# Reading a minibinder interface, swap by swap

The target is a phosphohydrolase from Actinomycetes.

Target sequence: MSGNLGAPQVAAASLHDIGYAPALAHTGFHPLDGARWLQDQGVEERLVCLVAHHTAALVEAQRRGLRAELEEFCFEDSEVTDALWYADLTSSPIGEAVDVDTRLGEILVRYGPGTVVFDSITQARPGLEAAVRRVEGRLAALNRR

Starting minibinder: MSAREARRSLRAAVVSARLRKQYLRAIAGKEEPTIESLLSFIVENDPEFPYPKEDFIDYIRGR

Backbone model:
């Protein structure tokens, strides 16, 4: 296993939403658009895959008809994935700190019931909350040592 | 990895996610993103960033 768990999660968090940049927005689904651009830029493949799948992106990809495209990038079930999703879910749209419940509630209000994003977040929510709980549990354990 | 090192890297991930959004807002309508300018922005705006900038860029590019 990698001896530097910290560097991958910092790198992935730095890169994860780049697909929102207008010049990169080809499908309009930023995890896929970002991952494709990063791959073309020669970014290390693990980081590309982490960006592609961030914040349970596969759930939304399926609703957008982009599952096959997203699955071209490997998913990793890891502490790095959990940390990336946590970092994403605790960042507001303007780049300020926010708690996960506030962030998820804001998304659900912005998009409204019946939209792809609303339904995707609703379906993914237990998995998103589990990732957050794992990170918080790890932090609590680290603080006790 | 030590407990302190683990906490520092998680903090850096969270701060980097915030700074990346600020970067995208700052360049909107003005220029295209590049890996180097994004990472420079993040490292320069996080005084506790845990890695030397060039080492971090090399890592991201698989070098």

All structures and binding effects here are computed, and would need experiments to confirm them.

## Step 1: L38P/F56L

Is L38P/F56L predicted to strengthen or weaken binding? To weaken it greatly. Binder Phe56 rests against target Val10 and Ala11; the smaller leucine trades Ala11 for Ala7. Position 38 only grazes the target either way, but proline may disturb the binder's second helix. The starting design remains the template, the best so far, on which the next swaps are made.

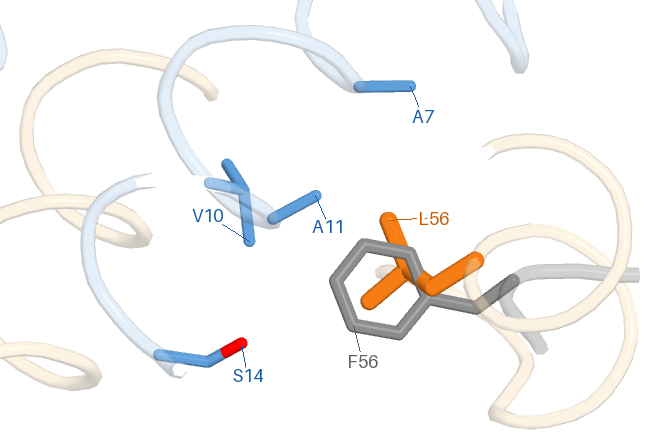
F56L beside target Ala7, Val10, Ala11 and Ser14, with the old side chain gray, the new one orange and target residues blue. In every panel, a dashed line is a polar contact in that particular model; the discussion ignores those that don't recur across predictions.

## Step 2: A17G/R18N

Would A17G/R18N be predicted to bind less well than the template? Yes, less well. Glycine gives up binder Ala17's contact with target Ala87 and may loosen the first helix. Binder Arg18 lies along target Gly95, Glu96 and Ala97, whereas the shorter asparagine hydrogen-bonds to Ser91 and the Gly95 backbone but misses Glu96 and Ala97.

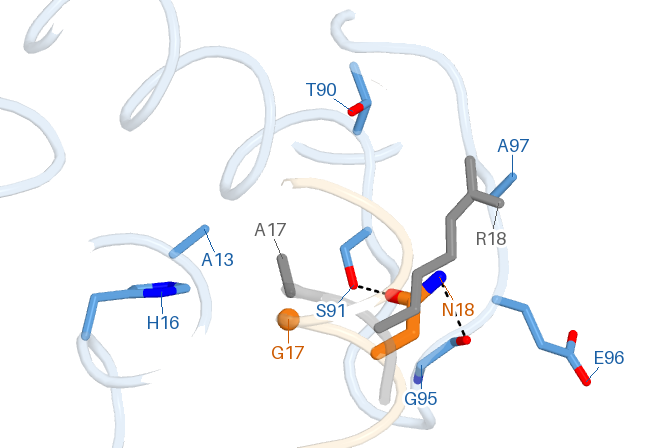
R18N and A17G near target Ala13, Ser91 and Gly95 to Ala97.

## Step 3: A6L/R18Q/I35F

Might A6L/R18Q/I35F be expected to bind more poorly? Yes, much more poorly. Binder Leu6 adds target Arg138 to its Leu142 contact, and Gln18 loses target Ala97. Binder Phe35 keeps target Trp37 while exchanging Gln41 for Leu15 and Val43. These contacts do not readily explain so large a drop.

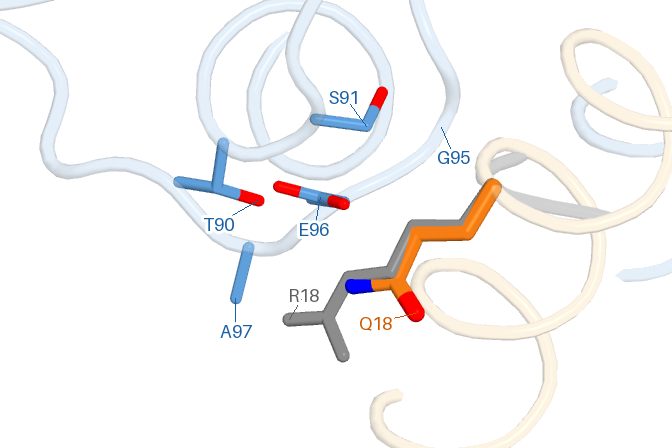
R18Q beside target Thr90, Ser91 and Gly95 to Ala97.

## Step 4: I35S/G62Y

Is any binding penalty predicted from I35S/G62Y? Yes, a heavy one. Binder Ile35 leans on target Trp37 and Gln41, while the small, polar serine scarcely reaches Trp37. Binder Tyr62 only skims target Gly42 and Glu44. Lost hydrophobic cover is a plausible cause, though replacing a flexible glycine could also matter.

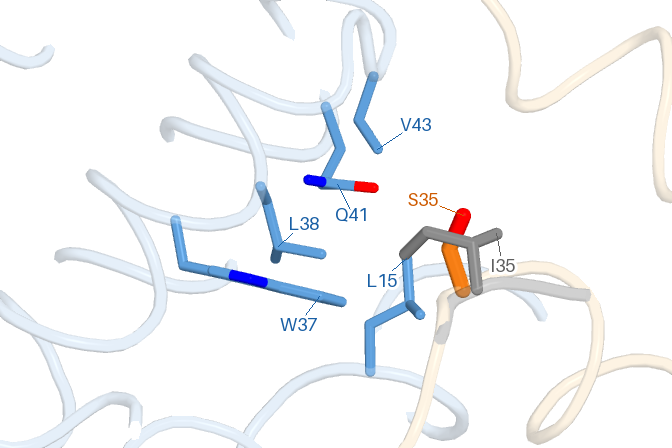
I35S near target Leu15, Trp37, Gln41 and Val43.

## Step 5: I42V/F49D

Is predicted binding lower or higher after I42V/F49D? Far lower. Shortening binder Ile42 leaves it almost clear of target Ser14. Binder Phe49 covers target Val10, which aspartate hardly meets; a charged carboxylate is a poor partner for that nonpolar side chain.

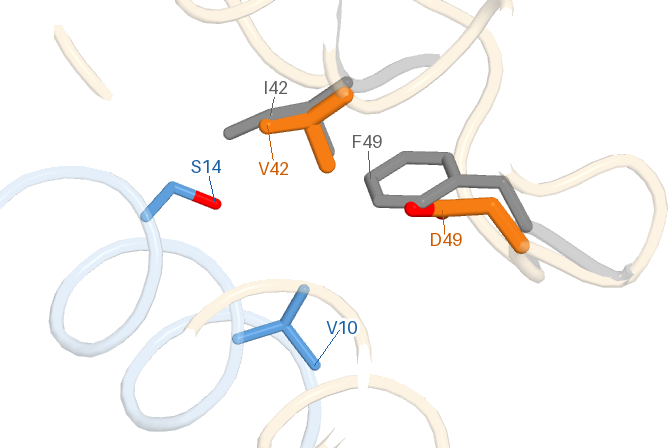
F49D and I42V beside target Val10 and Ser14.

## Step 6: L39I/Y59F

Is L39I/Y59F predicted to strengthen or weaken binding? To strengthen it. Binder Phe59 keeps tyrosine's contacts with target Ala7, Pro8, Ala11 and Leu47, and adds Asn4. Shedding the hydroxyl may suit this largely nonpolar patch. Binder position 39 just brushes target Ser14 before and after, although it could contribute through the fold. Both swaps enter the template.

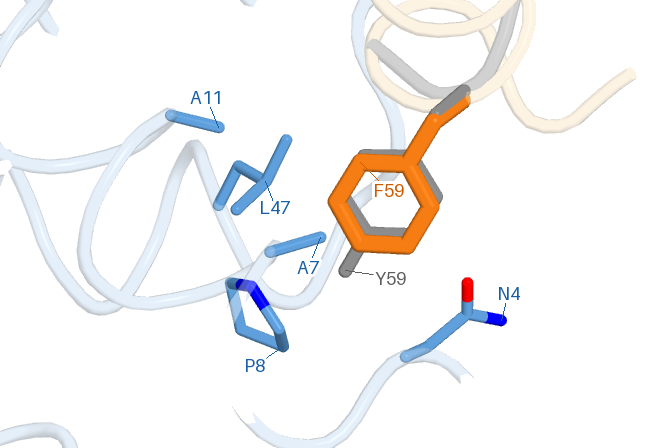
Y59F among target Asn4, Ala7, Pro8, Ala11 and Leu47.

## Step 7: I42V/R61H

Would I42V/R61H be predicted to bind less well than the template? No, about as well, and the template stays. Binder Arg61's hydrogen bond to the target Gln41 backbone gives way to histidine resting on Gly42. Binder Val42 again withdraws from target Ser14. Its apparent harmlessness here points to F49D as the likelier culprit in step 5.

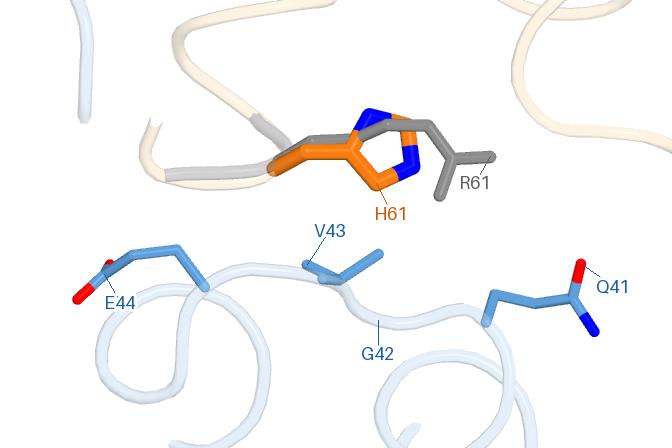
R61H beside target Gln41 to Glu44.

## Step 8: R20S/E32P/E48D

Might R20S/E32P/E48D be expected to bind more poorly? No, it should bind better. Binder Ser20 keeps target Ser14 but surrenders arginine's hydrogen bond to His16 and salt bridge with Asp17. Binder Lys21 takes over both and also pairs with target Asp88, so the smaller neighbor may give it room.

Binder Pro32 grazes target Ala23 and might stiffen its own loop, while Asp48 makes no lasting contact. No single swap can take the credit, and all three join the template.

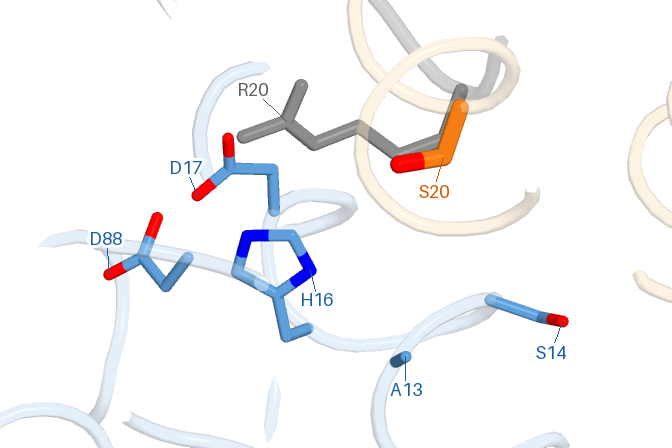
R20S near target Ser14, His16, Asp17 and Asp88.

## Step 9: R7W/A12F

Is any binding penalty predicted from R7W/A12F? Yes, there is a penalty. Binder Arg7 touches target Leu142 and hydrogen-bonds to its backbone; tryptophan settles on Leu139 instead. Binder Phe12, like alanine, meets only target Val10, so its bulk finds no new partner.

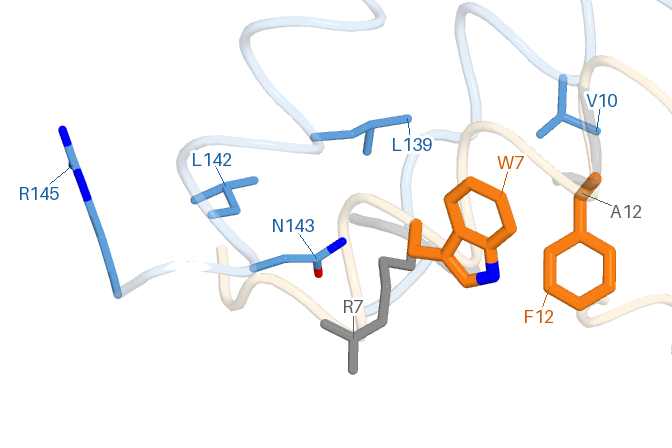
R7W and A12F near target Val10, Leu139 and Leu142.

## Step 10: A3M/I60K

Is predicted binding lower or higher after A3M/I60K? Lower. Binder Met3 adds target Leu142 to its Arg145 contact. Binder Ile60, however, nestles among target Ala11, Leu15, Val43 and Leu47, with a backbone hydrogen bond to Glu44. Lysine abandons all this for a hydrogen bond to the Gln41 backbone, probably because its charge suits the hydrophobic pocket poorly.

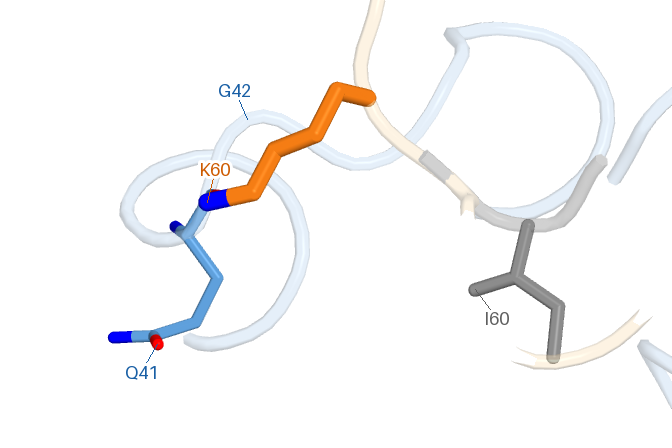
I60K near target Gln41 and Gly42, with the old binder laid onto the new pose.

## Step 11: R18Y/I39N

Is R18Y/I39N predicted to strengthen or weaken binding? Neither; it stays about the same. Binder Tyr18 keeps target Ser91 and trades arginine's Gly95, Glu96 and Ala97 for Ser92 and Pro93. Binder Asn39 gains a hydrogen bond to target Ser14, while Ala6 and Arg7 leave target Leu142. Gains and losses may cancel, and the template is unchanged.

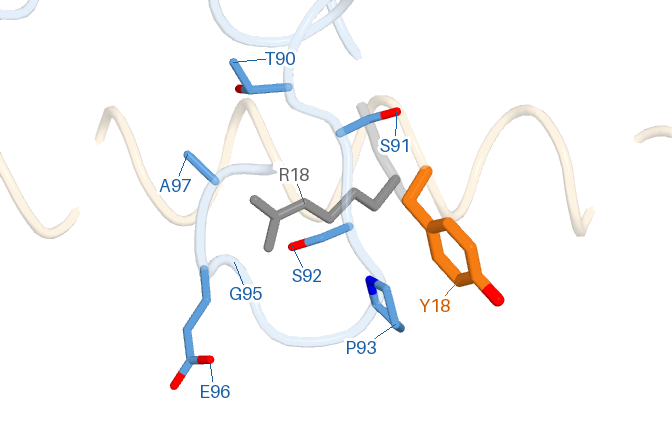
R18Y along the target stretch from Thr90 to Ala97.

## Step 12: Q22H/F59M

Would Q22H/F59M be predicted to bind less well than the template? No, about as well. Binder His22 preserves glutamine's hydrogen bond to the target Gly95 backbone. Binder Met59 retains target Ala7 but loses Met1, Pro8, Ala11 and Leu47. The contacts leave it unclear why this costs so little. Neither swap is kept.

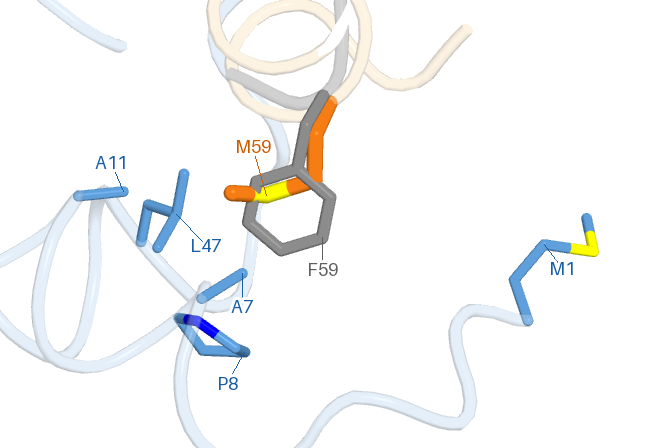
F59M near target Met1, Ala7, Pro8, Ala11 and Leu47.

## Step 13: A13I/I60W

Might A13I/I60W be expected to bind more poorly? Yes, far more poorly. Binder Ile13 adds target Ala83 to Gln9 and Val10. Binder Trp60 holds target Val43 and the Glu44 backbone bond but loses Ala11, Leu15 and Leu47. The ring may be too large for the pocket, and position 13 may also be crowded.

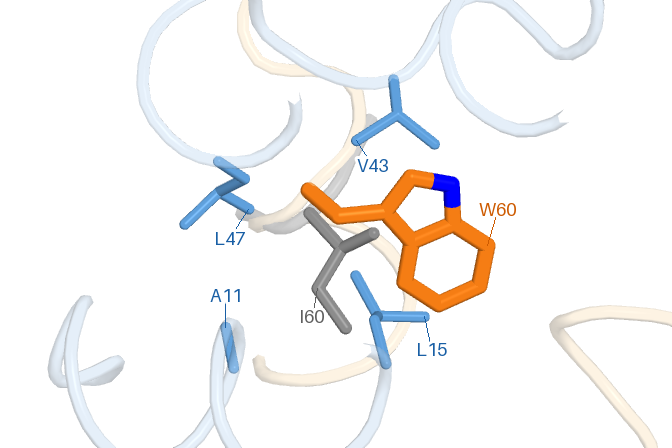
I60W near target Ala11, Leu15, Val43 and Leu47.

## Step 14: A13V/K21Y/F56W

Is any binding penalty predicted from A13V/K21Y/F56W? Yes, binding suffers. Binder Val13 adds target Ala87, and Trp56 adds target Ala7. Binder Tyr21 lies against target Asp17, Tyr20 and Pro93, but forfeits lysine's salt bridges with Asp17 and Asp88 and its hydrogen bond to His16. A neutral ring seems a poor substitute at this acidic site.

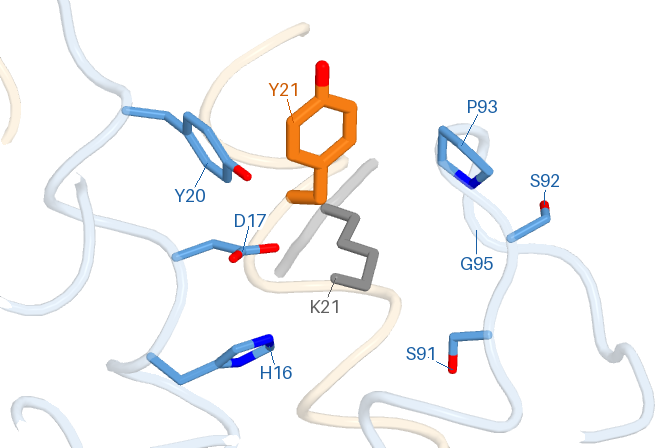
K21Y near target His16, Asp17, Tyr20 and Pro93.

## Step 15: I42F/I60P

Is predicted binding lower or higher after I42F/I60P? Much lower. Binder Phe42 meets target Ser14, as isoleucine does. Binder Pro60 leaves the hydrophobic pocket, loses the backbone bond to target Glu44 and merely brushes Gly42. Proline may also distort the binder's third helix.

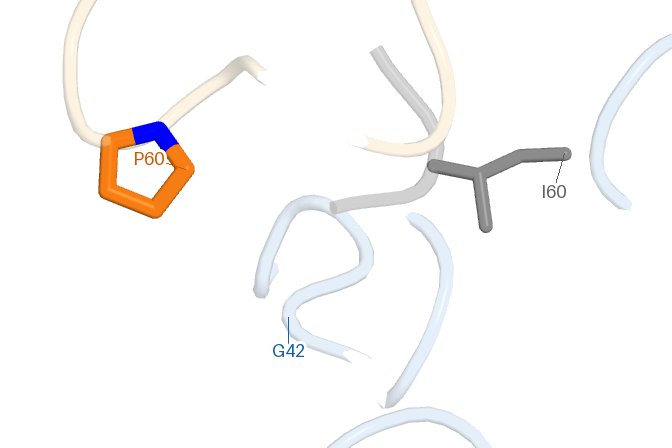
I60P near target Gly42, with the old binder laid onto the new pose.

## Step 16: R7E/S9R/S16A

Is R7E/S9R/S16A predicted to strengthen or weaken binding? Neither, so the template stands. Binder Glu7 lets go of target Leu142. Binder Arg9 touches target Gly6 and Gln9 without serine's hydrogen bond, and Ala16 stays on target Ser14. These hydrogen bonds appear dispensable, so losing Arg7's probably does not explain step 9 by itself.

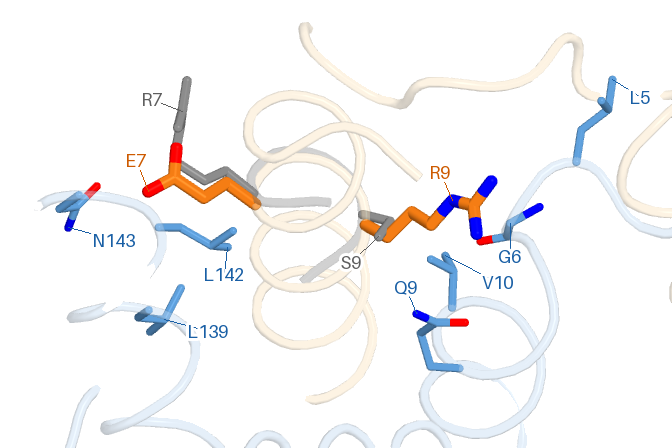
S9R and R7E near target Gly6, Gln9, Leu139, Leu142 and Asn143.

## Step 17: L10S/F49E

Would L10S/F49E be predicted to bind less well than the template? Yes, less well. Binder Leu10 sits against target Ala83, Val135 and Leu139, a nonpolar cluster that serine all but vacates. Binder Glu49 leaves target Val10 to hydrogen-bond with Asn4, apparently too little to repay the lost hydrophobic contact.

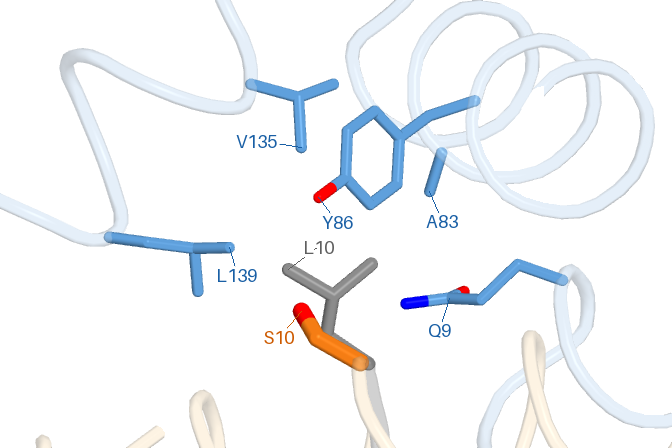
L10S near target Ala83, Tyr86, Val135 and Leu139.

## What does this target want?

The best design is the step 8 template, carrying R20S/E32P/L39I/E48D/Y59F. It is predicted to bind far better than the starting design, with a confidently modelled interface.

Final sequence: MSAREARRSLRAAVVSARLSKQYLRAIAGKEPPTIESLISFIVENDPDFPYPKEDFIDFIRGR

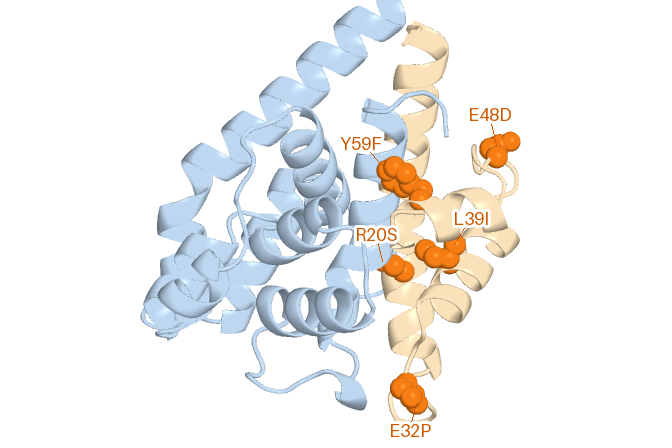
The final complex, target pale blue and binder pale orange, with side chains that differ from the start as orange spheres.

Every step combines swaps, so preferences at single positions are inferences. The predictions favor well-fitted hydrophobic side chains on the binder: Ile60 in the target's Ala11, Leu15, Val43 and Leu47 pocket, Phe49 and Phe56 over target Val10, Leu10 against target Val135 and Leu139, and Ile35 beside target Trp37. Binder position 59 does well with phenylalanine and appears to tolerate methionine.

At target Asp17 and Asp88, the predictions favor the positive charge of binder Lys21, with a small neighbor at position 20. Binder positions 18 and 22 line the target loop around Gly95, where arginine or tyrosine at 18 and glutamine or histidine at 22 seem acceptable.

What should be avoided? The predictions disfavor charged or small polar residues at the hydrophobic anchors, proline at helical positions 38 and 60, and extra bulk at positions 13 and 60.